The target was a DUF3617 family protein from Pseudoduganella, possibly a single domain of it. The site combined a helical surface with an exposed strand and neighbouring loops, and the binder was a 120-residue nanobody. All structures and binding outcomes here came from prediction, and none was measured.

Target sequence: MLKCLLGAALTLAAMNASACTFSWHTYGENAIRNKLDDKIGAHVPDLYCKKFNKNHQIVIQFNAYTLNNMCVGHAIASIRKRGTETLQVNTRNAVVTDTNCRTSGGANELAAQASLNALDDLMSELDSWKVK

Starting nanobody: QVKLQQSGGGLVQPGGSLRLSCAASESISSIVRNGWYRQAPGNQRELVATITRFGRRYYADSVKGRFTISRDNAKNTVYLQMNNLEPGDTAVYYCNLQNRVAGFVAIAYWGQGTQVTVSS

This is the structural model for those sequences.
């Protein structure tokens, strides 16, 4: 649904942070996905909405680990054409480590943080991407 | 090893304001993001606010419009200005810093925690 509206007095262009309803998909544990649901919108700039969102989907893959008294979160952010599962053209990785973390809940938080870091890096490069 | 020192908490009446500070022990060459988290008794730690290296800010819905995150790079310090405080804001507040150390790898650092209590 296009979120360019937000009341009868407005054009379909929204005045709030949800003006762009973007498609996104994740691969990994739902517990990590759940940490992203209300945060990811702040990391998707208007340029993505204008150039890519109609035909593309954001994809985030994430993993969390506990390794020898440290936690590791890893994520890969990319975009792909909607309705495909083909390999993404542009990807960005992020890893976050915390040597004071010992729980799966802590590791899941790091994976969520890595997801947002990877997404930020991906979105910082949008101007250099060719539209496909 | 970066150490984060927090200050600025305390007891305040509803409607009041507090400013939390979180100072890094040294200049941070490659900040990915700063954040504030909070944990009330019996609850999981929740993200309150972040500011990325690009200046993008996120706020939890429960604090949006009342809290402001900011960063002073010259002082290696991140702040959380909390206005119109409510009893539901009572929690231990933790600052967080992610410093990129190689390529896409960052290390997370946490402050010691600062108690904020909002009660009449």
């Amino acid at each position: 649904m296009l979120k360019c509206l937000l009341g009868a007095a407005l054009t379909l262009a929204a005045m709030n942070a949800s003006a762009c309803t973007f498609s996104w998909h994740t691969y990994g544990e739902n517990a990590i996905r759940n940490k992203l649901d209300d945060k990811i919108g702040a990391h998707v700039p208007d340029l993505y909405c204008k150039k890519f969102n109609k035909n593309h989907q954001i994809v985030i893959q994430f993993n969390a680990y506990t390794l020898n008294n440290m936690c590791v979160g890893h994520a890969i952010a990319s975009i792909r054409k909607r309705g495909t599962e083909t390999l993404q053209v542009n990807t960005r990785n992020a890893v976050v480590t915390d040597t004071n973390c010992r729980t799966s809940g802590g590791a899941n938080e790091l994976a969520a943080q890595a997801s947002l870091n990877a997404l930020d890096d991906l979105m910082s490069e949008l101007d250099s991407w060719k539209v496909k | 090893q970066v150490k984060l020192q927090q200050s600025g908490g305390g007891l305040v009446q509803p409607g009041g304001s507090l400013r939390l500070s979180c100072a890094a022990s040294e200049s941070i060459s490659s900040i990915v993001r700063n954040g504030w988290y909070r944990q009330a008794p019996g609850n999981q730690r929740e993200l309150v606010a972040t500011i990325t290296r690009f200046g993008r800010r996120y706020y939890a819905d429960s604090v949006k419009g009342r809290f402001t995150i900011s960063r002073d790079n010259a002082k290696n310090t991140v702040y959380l200005q909390m206005n119109n405080l409510e009893p539901g804001d009572t929690a231990v507040y933790y600052c967080n810093l992610q410093n990129r150390v190689a390529g896409f790898v960052a290390i997370a650092y946490w402050g010691q925690g600062t108690q904020v209590t909002v009660s009449s």

Numbering ran sequentially along each chain, without an antibody numbering scheme. In the starting model, the binder's CDR3 lay along target residues N93 to D98, while CDR1 and CDR2 faced the helix bearing target N117, D120, D121 and S124. Each mutant was compared with the current lead, initially this nanobody.

Replacing T with R at position 52, in CDR2, was predicted to impair binding. Threonine had only grazed target H43 and D120. Arginine formed hydrogen bonds to H43 and the target's A42 backbone, and a salt bridge with D120. However, binder R53 lost its salt bridge to target D121, and binder F54 left target D120 and S124, so the new bonds probably cost more than they returned.

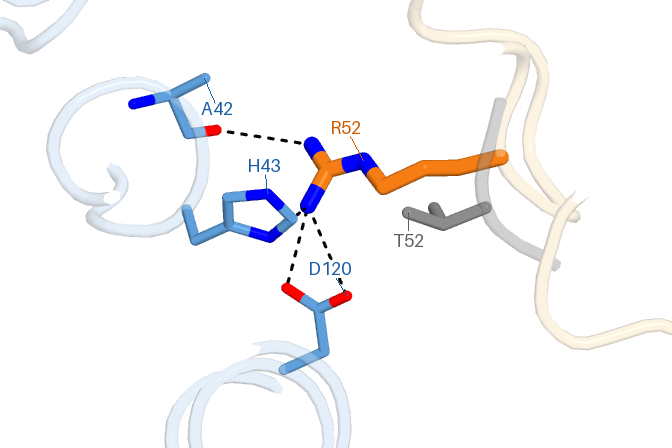
T to R at position 52 beside target A42, H43 and D120, with the old side chain gray, the new one orange and target residues blue. In every panel, a dashed line is a polar contact in that particular model; some don't hold up in repeat predictions, and the text doesn't count them.

The mutant with F to H at position 104, in CDR3, was predicted to bind far worse. Phenylalanine had rested against target N93, A94 and V95, with a backbone hydrogen bond to V95. With histidine, the complex could not be modelled reliably. The smaller, more polar ring may have suited this stretch of strand poorly.

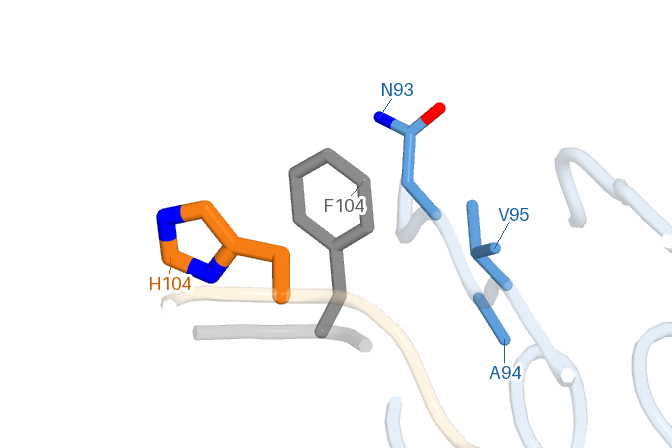
F to H at position 104, laid onto the earlier design's pose, with target N93, A94 and V95.

Changing F to G at position 54, in CDR2, was disfavored by the calculation. The ring had covered target D120 and S124, whereas glycine made no consistent contact. The nanobody shifted, losing the contacts of binder R53 with target D121 and binder A108 with target D98. The ring seemed to help seat CDR2 on the helix.

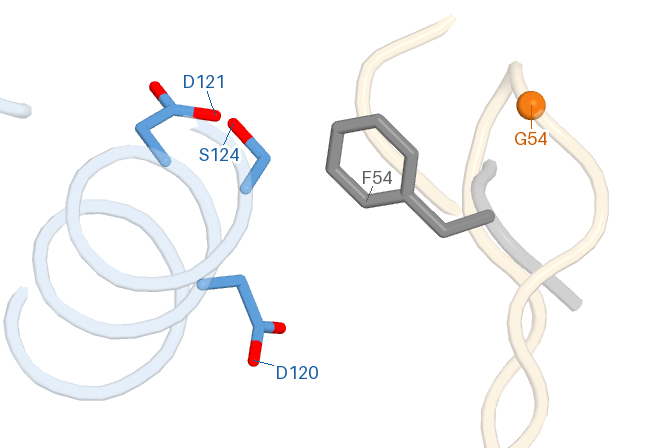
F to G at position 54, with target D120, D121 and S124.

With A to L at position 106, in CDR3, the nanobody was predicted to bind much more weakly. Alanine had made backbone hydrogen bonds to target V95 and T97, as paired strands do. The leucine mutant had no dependable placement, plausibly because its bulk kept the backbones apart.

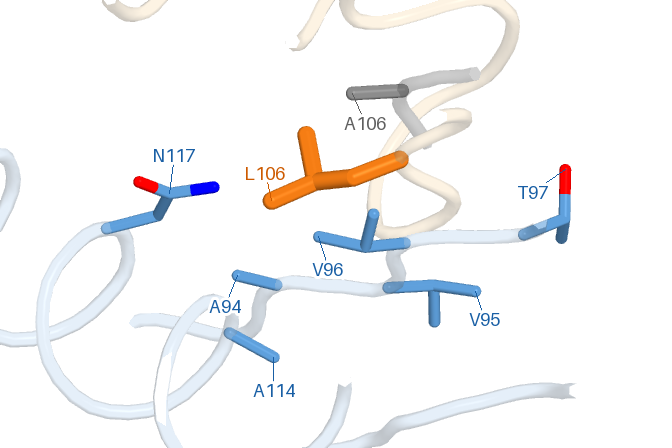
A to L at position 106, laid onto the earlier design's pose, with target A94, V95, V96, T97, A114 and N117.

The replacement of Q with S at position 98, in CDR3, was predicted to weaken binding. Glutamine had touched target V96 and hydrogen-bonded to target Q113 and N117. Serine, probably too short for this role, only brushed N117. The nanobody moved, and although binder R45 gained a salt bridge to target D98, binder R53 lost its own to target D121.

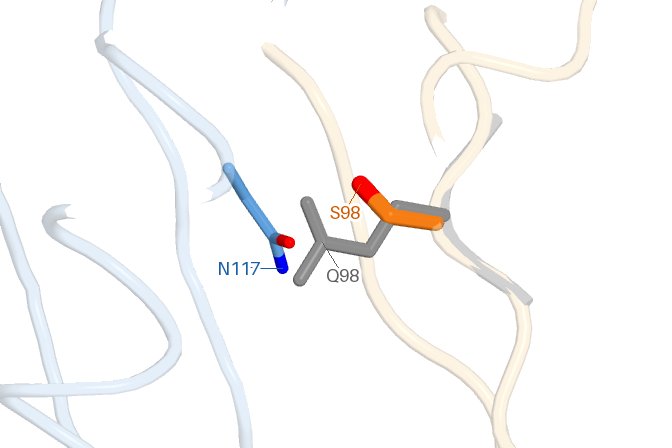
Q to S at position 98 near target N117, with the old binder laid onto the new pose.

Changing A to V at position 108, in CDR3, was predicted to improve binding, and this mutant became the current lead. Both residues bonded backbone to backbone with target T97 and lay against target D98. Binder A106 gained another hydrogen bond to T97 and binder W110 reached target N100, while several contacts lapsed, including the salt bridge from binder R33 to target D120. Valine favors strand conformations and may have steadied the pairing.

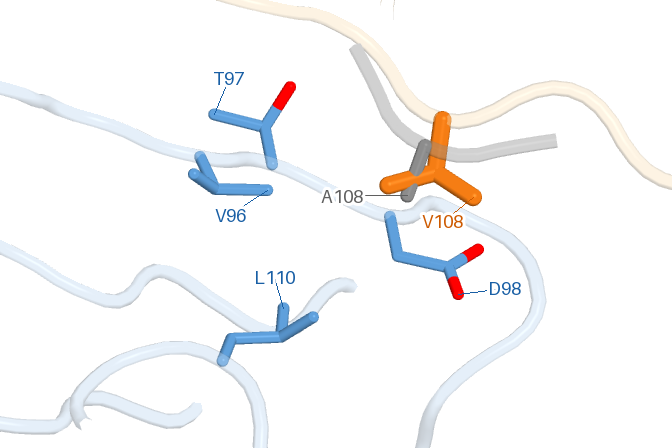
A to V at position 108, with target V96, T97, D98 and L110.

On this new background, A to L at position 106 was strongly disfavored by the calculation. Alanine's backbone bonds to target V95 and T97 again gave way to a complex that could not be placed with confidence. The repeat supported the inference that room here was limited.

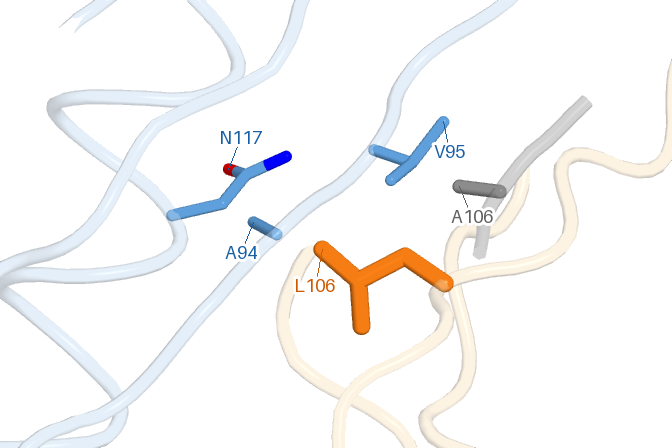
A to L at position 106 in the V108 background, with target A94, V95 and N117.

The mutant with F to L at position 104 was predicted to bind more weakly. Leucine kept the contacts with target N93, A94 and V95 and the backbone bond to V95, so the contacts did not explain the loss. Together with the histidine result, it suggested that a side chain both flat and nonpolar fitted best.

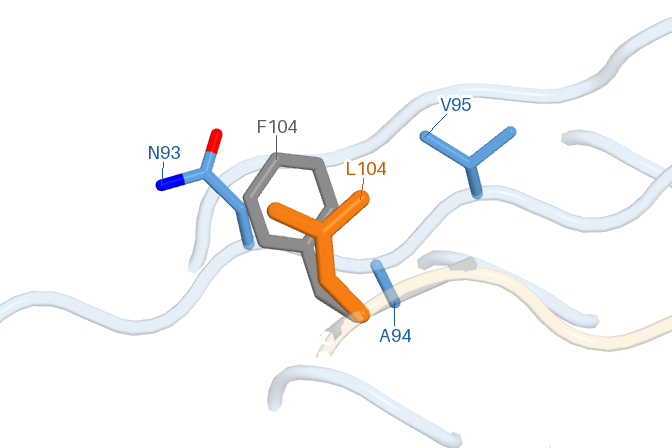
F to L at position 104, with target N93, A94 and V95.

Replacing I with H at position 107, in CDR3, was predicted to make the nanobody bind more tightly, and it was carried forward alongside V108. Isoleucine had scarcely reached target T97. Histidine hydrogen-bonded to both the backbone and the side chain of T97, and lay against target D98 and T99. A ring with hydrogen-bonding nitrogens appeared better matched to this polar patch than a hydrocarbon.

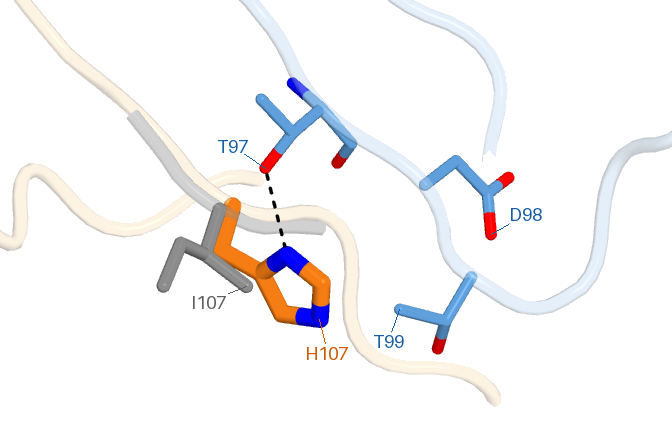
I to H at position 107, with target T97, D98 and T99.

The change from V to H at position 108 was predicted to impair binding severely. Histidine retained valine's contacts with target T97 and D98 and added hydrogen bonds to D98 and target Q113. Farther away, binder V32 lost target N117 and binder F54 lost target D120. The larger side chain may have disturbed how the nanobody sat on the helix.

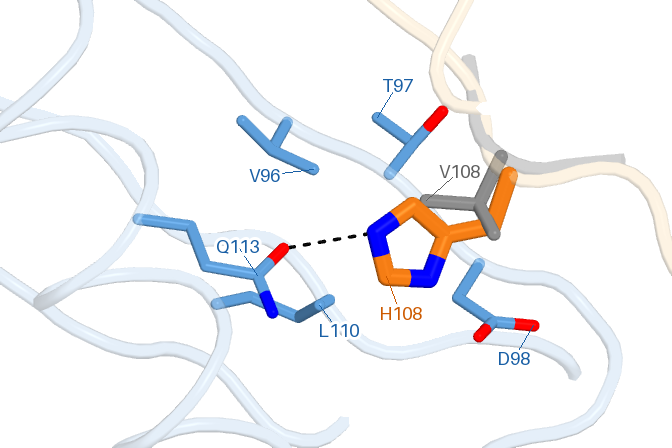
V to H at position 108, with target V96, T97, D98, L110 and Q113.

With V to K at position 108, the mutant was predicted to bind far worse. Lysine also kept the contacts with target T97 and D98 and added a hydrogen bond to target Q113, but formed no salt bridge with D98. The contacts alone did not account for the drop. Across the variants, this position seemed to prefer a compact nonpolar residue, even when a larger polar one offered extra bonds.

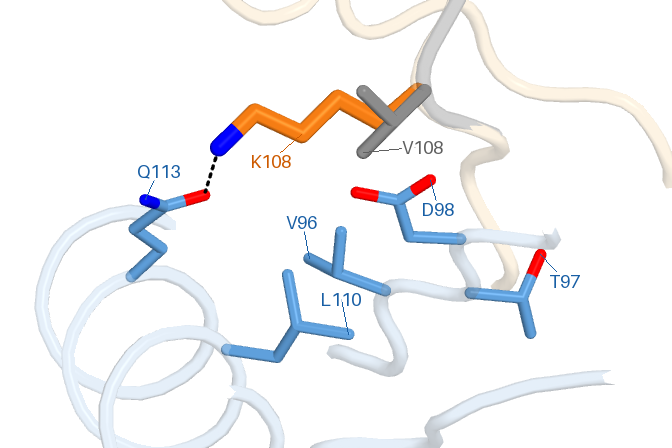
V to K at position 108, with target V96, T97, D98, L110 and Q113.

The calculation heavily disfavored Q to F at position 98. Phenylalanine touched target V96 and Q113 but could not reproduce glutamine's hydrogen bonds to Q113 and target N117. Binder W110 also lost target N100, and binder R56 lost a salt bridge it had by then formed with target D120. With the serine result, this implied that both reach and a polar tip mattered.

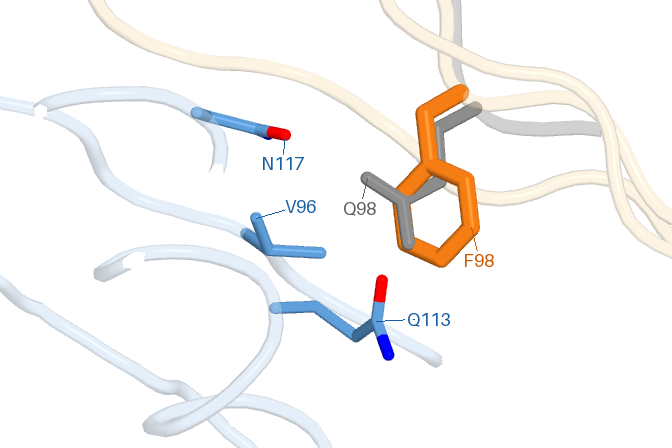
Q to F at position 98, with target V96, Q113 and N117.

The mutant with R to L at position 56, in CDR2, was predicted to bind better and became the current lead. Arginine had touched target H43, hydrogen-bonded to the target's A42 backbone and paired with target D120. Leucine kept only the H43 contact, so the gain was not evident from the contacts. Possibly leucine covered H43 without the cost of immobilizing a long, charged side chain and stripping away its water.

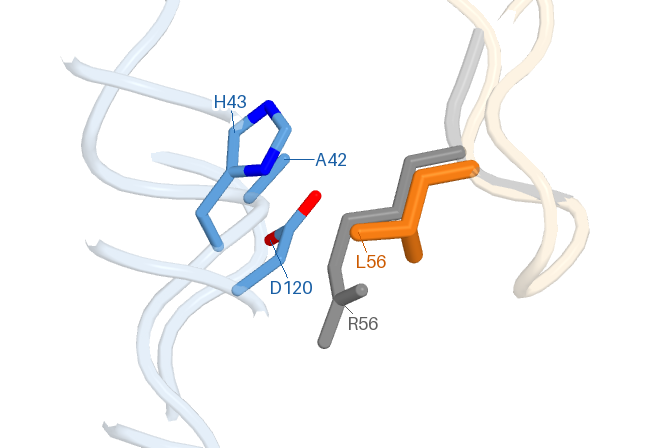
R to L at position 56, with target A42, H43 and D120.

Changing A to S at position 106 was predicted to leave binding about the same, and alanine was retained. Serine preserved the backbone bonds to target V95 and T97 and added a further hydrogen bond to T97. Its tolerance, unlike leucine's, fitted the idea that small size was the main requirement.

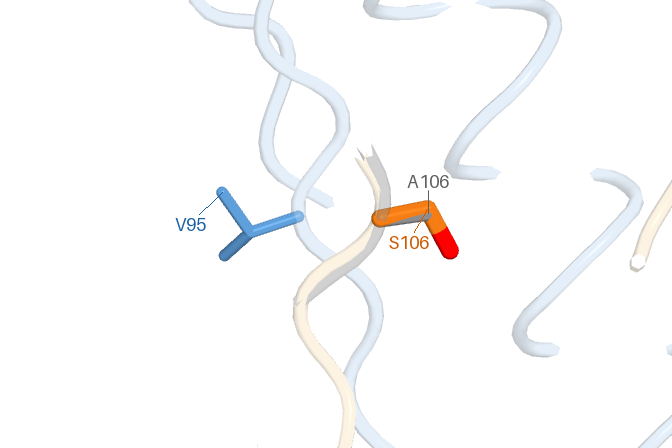
A to S at position 106, with target V95.

The replacement of F with E at position 104 was predicted to impair binding. Glutamate kept the backbone bond to target V95 and the contact with target N93, but no longer lay against target A94 and V95. A charged group was probably a poor cover for these nonpolar residues.

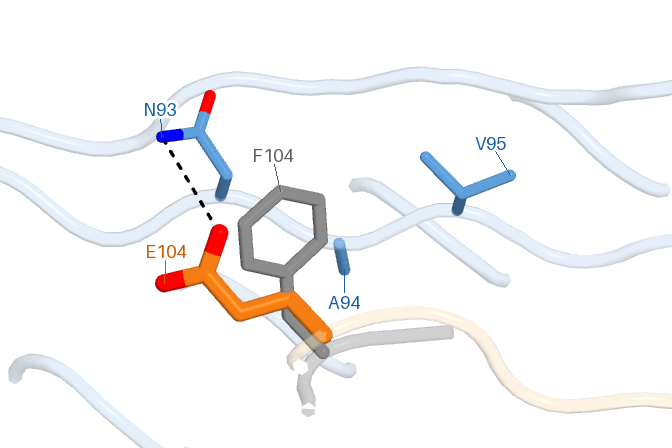
F to E at position 104, with target N93, A94 and V95.

With R to T at position 33, in CDR1, the nanobody was predicted to bind worse. Arginine had hydrogen-bonded to target N117, whereas threonine only skimmed N117 and target Q113. Binder Y37 and Q98 both lost their hydrogen bonds to Q113, though Q98 still touched it. The long arginine may have supported this whole polar network.

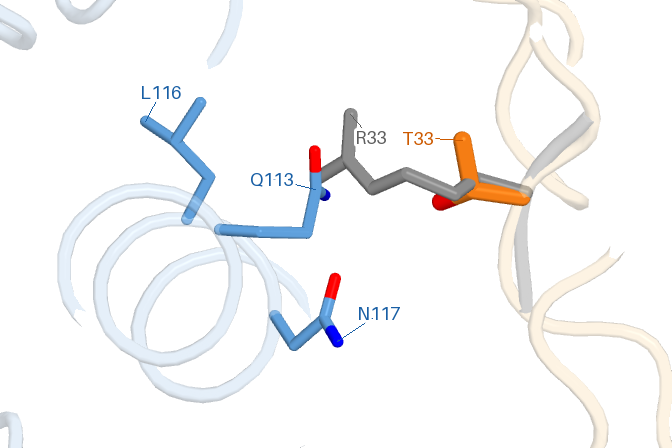
R to T at position 33, with target Q113, L116 and N117.

The best design overall carried R to L at position 56, I to H at position 107 and A to V at position 108. It was predicted to bind far better than the starting nanobody, and its interface was modelled with confidence.

Final nanobody: QVKLQQSGGGLVQPGGSLRLSCAASESISSIVRNGWYRQAPGNQRELVATITRFGLRYYADSVKGRFTISRDNAKNTVYLQMNNLEPGDTAVYYCNLQNRVAGFVAHVYWGQGTQVTVSS

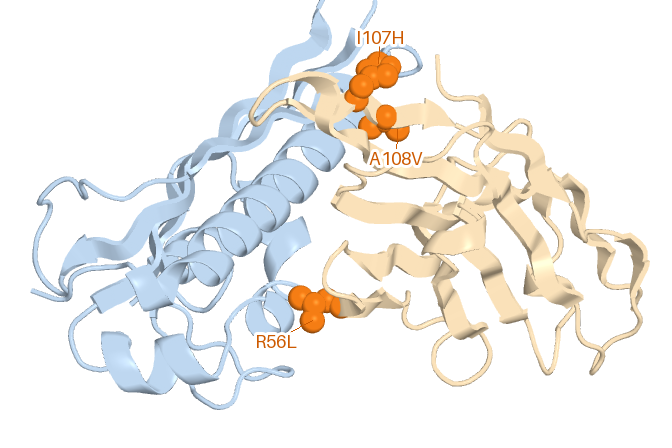
The whole final complex, with the target pale blue, the binder pale orange and the side chains that differ from the start as orange spheres.

Above all, the predictions favored a CDR3 paired backbone to backbone with target V95 and T97. Along that stretch of the binder, they preferred phenylalanine at 104, a small residue at 106, histidine at 107 facing target T97 to T99, and compact, nonpolar valine at 108. On the helical surface, they favored long polar side chains, binder R33 and Q98, at target N117 and Q113, with binder F54 over target D120 and S124 and binder L56 against target H43. The salt bridge from binder R53 to target D121 was never tested directly, but it vanished in several disfavored mutants.

The calculations argued against bulk at binder position 106, large polar residues at 108, arginine at 52, and the loss of F54, F104, R33 or Q98. Extra hydrogen bonds and salt bridges did not by themselves improve predicted binding, particularly when established contacts were displaced.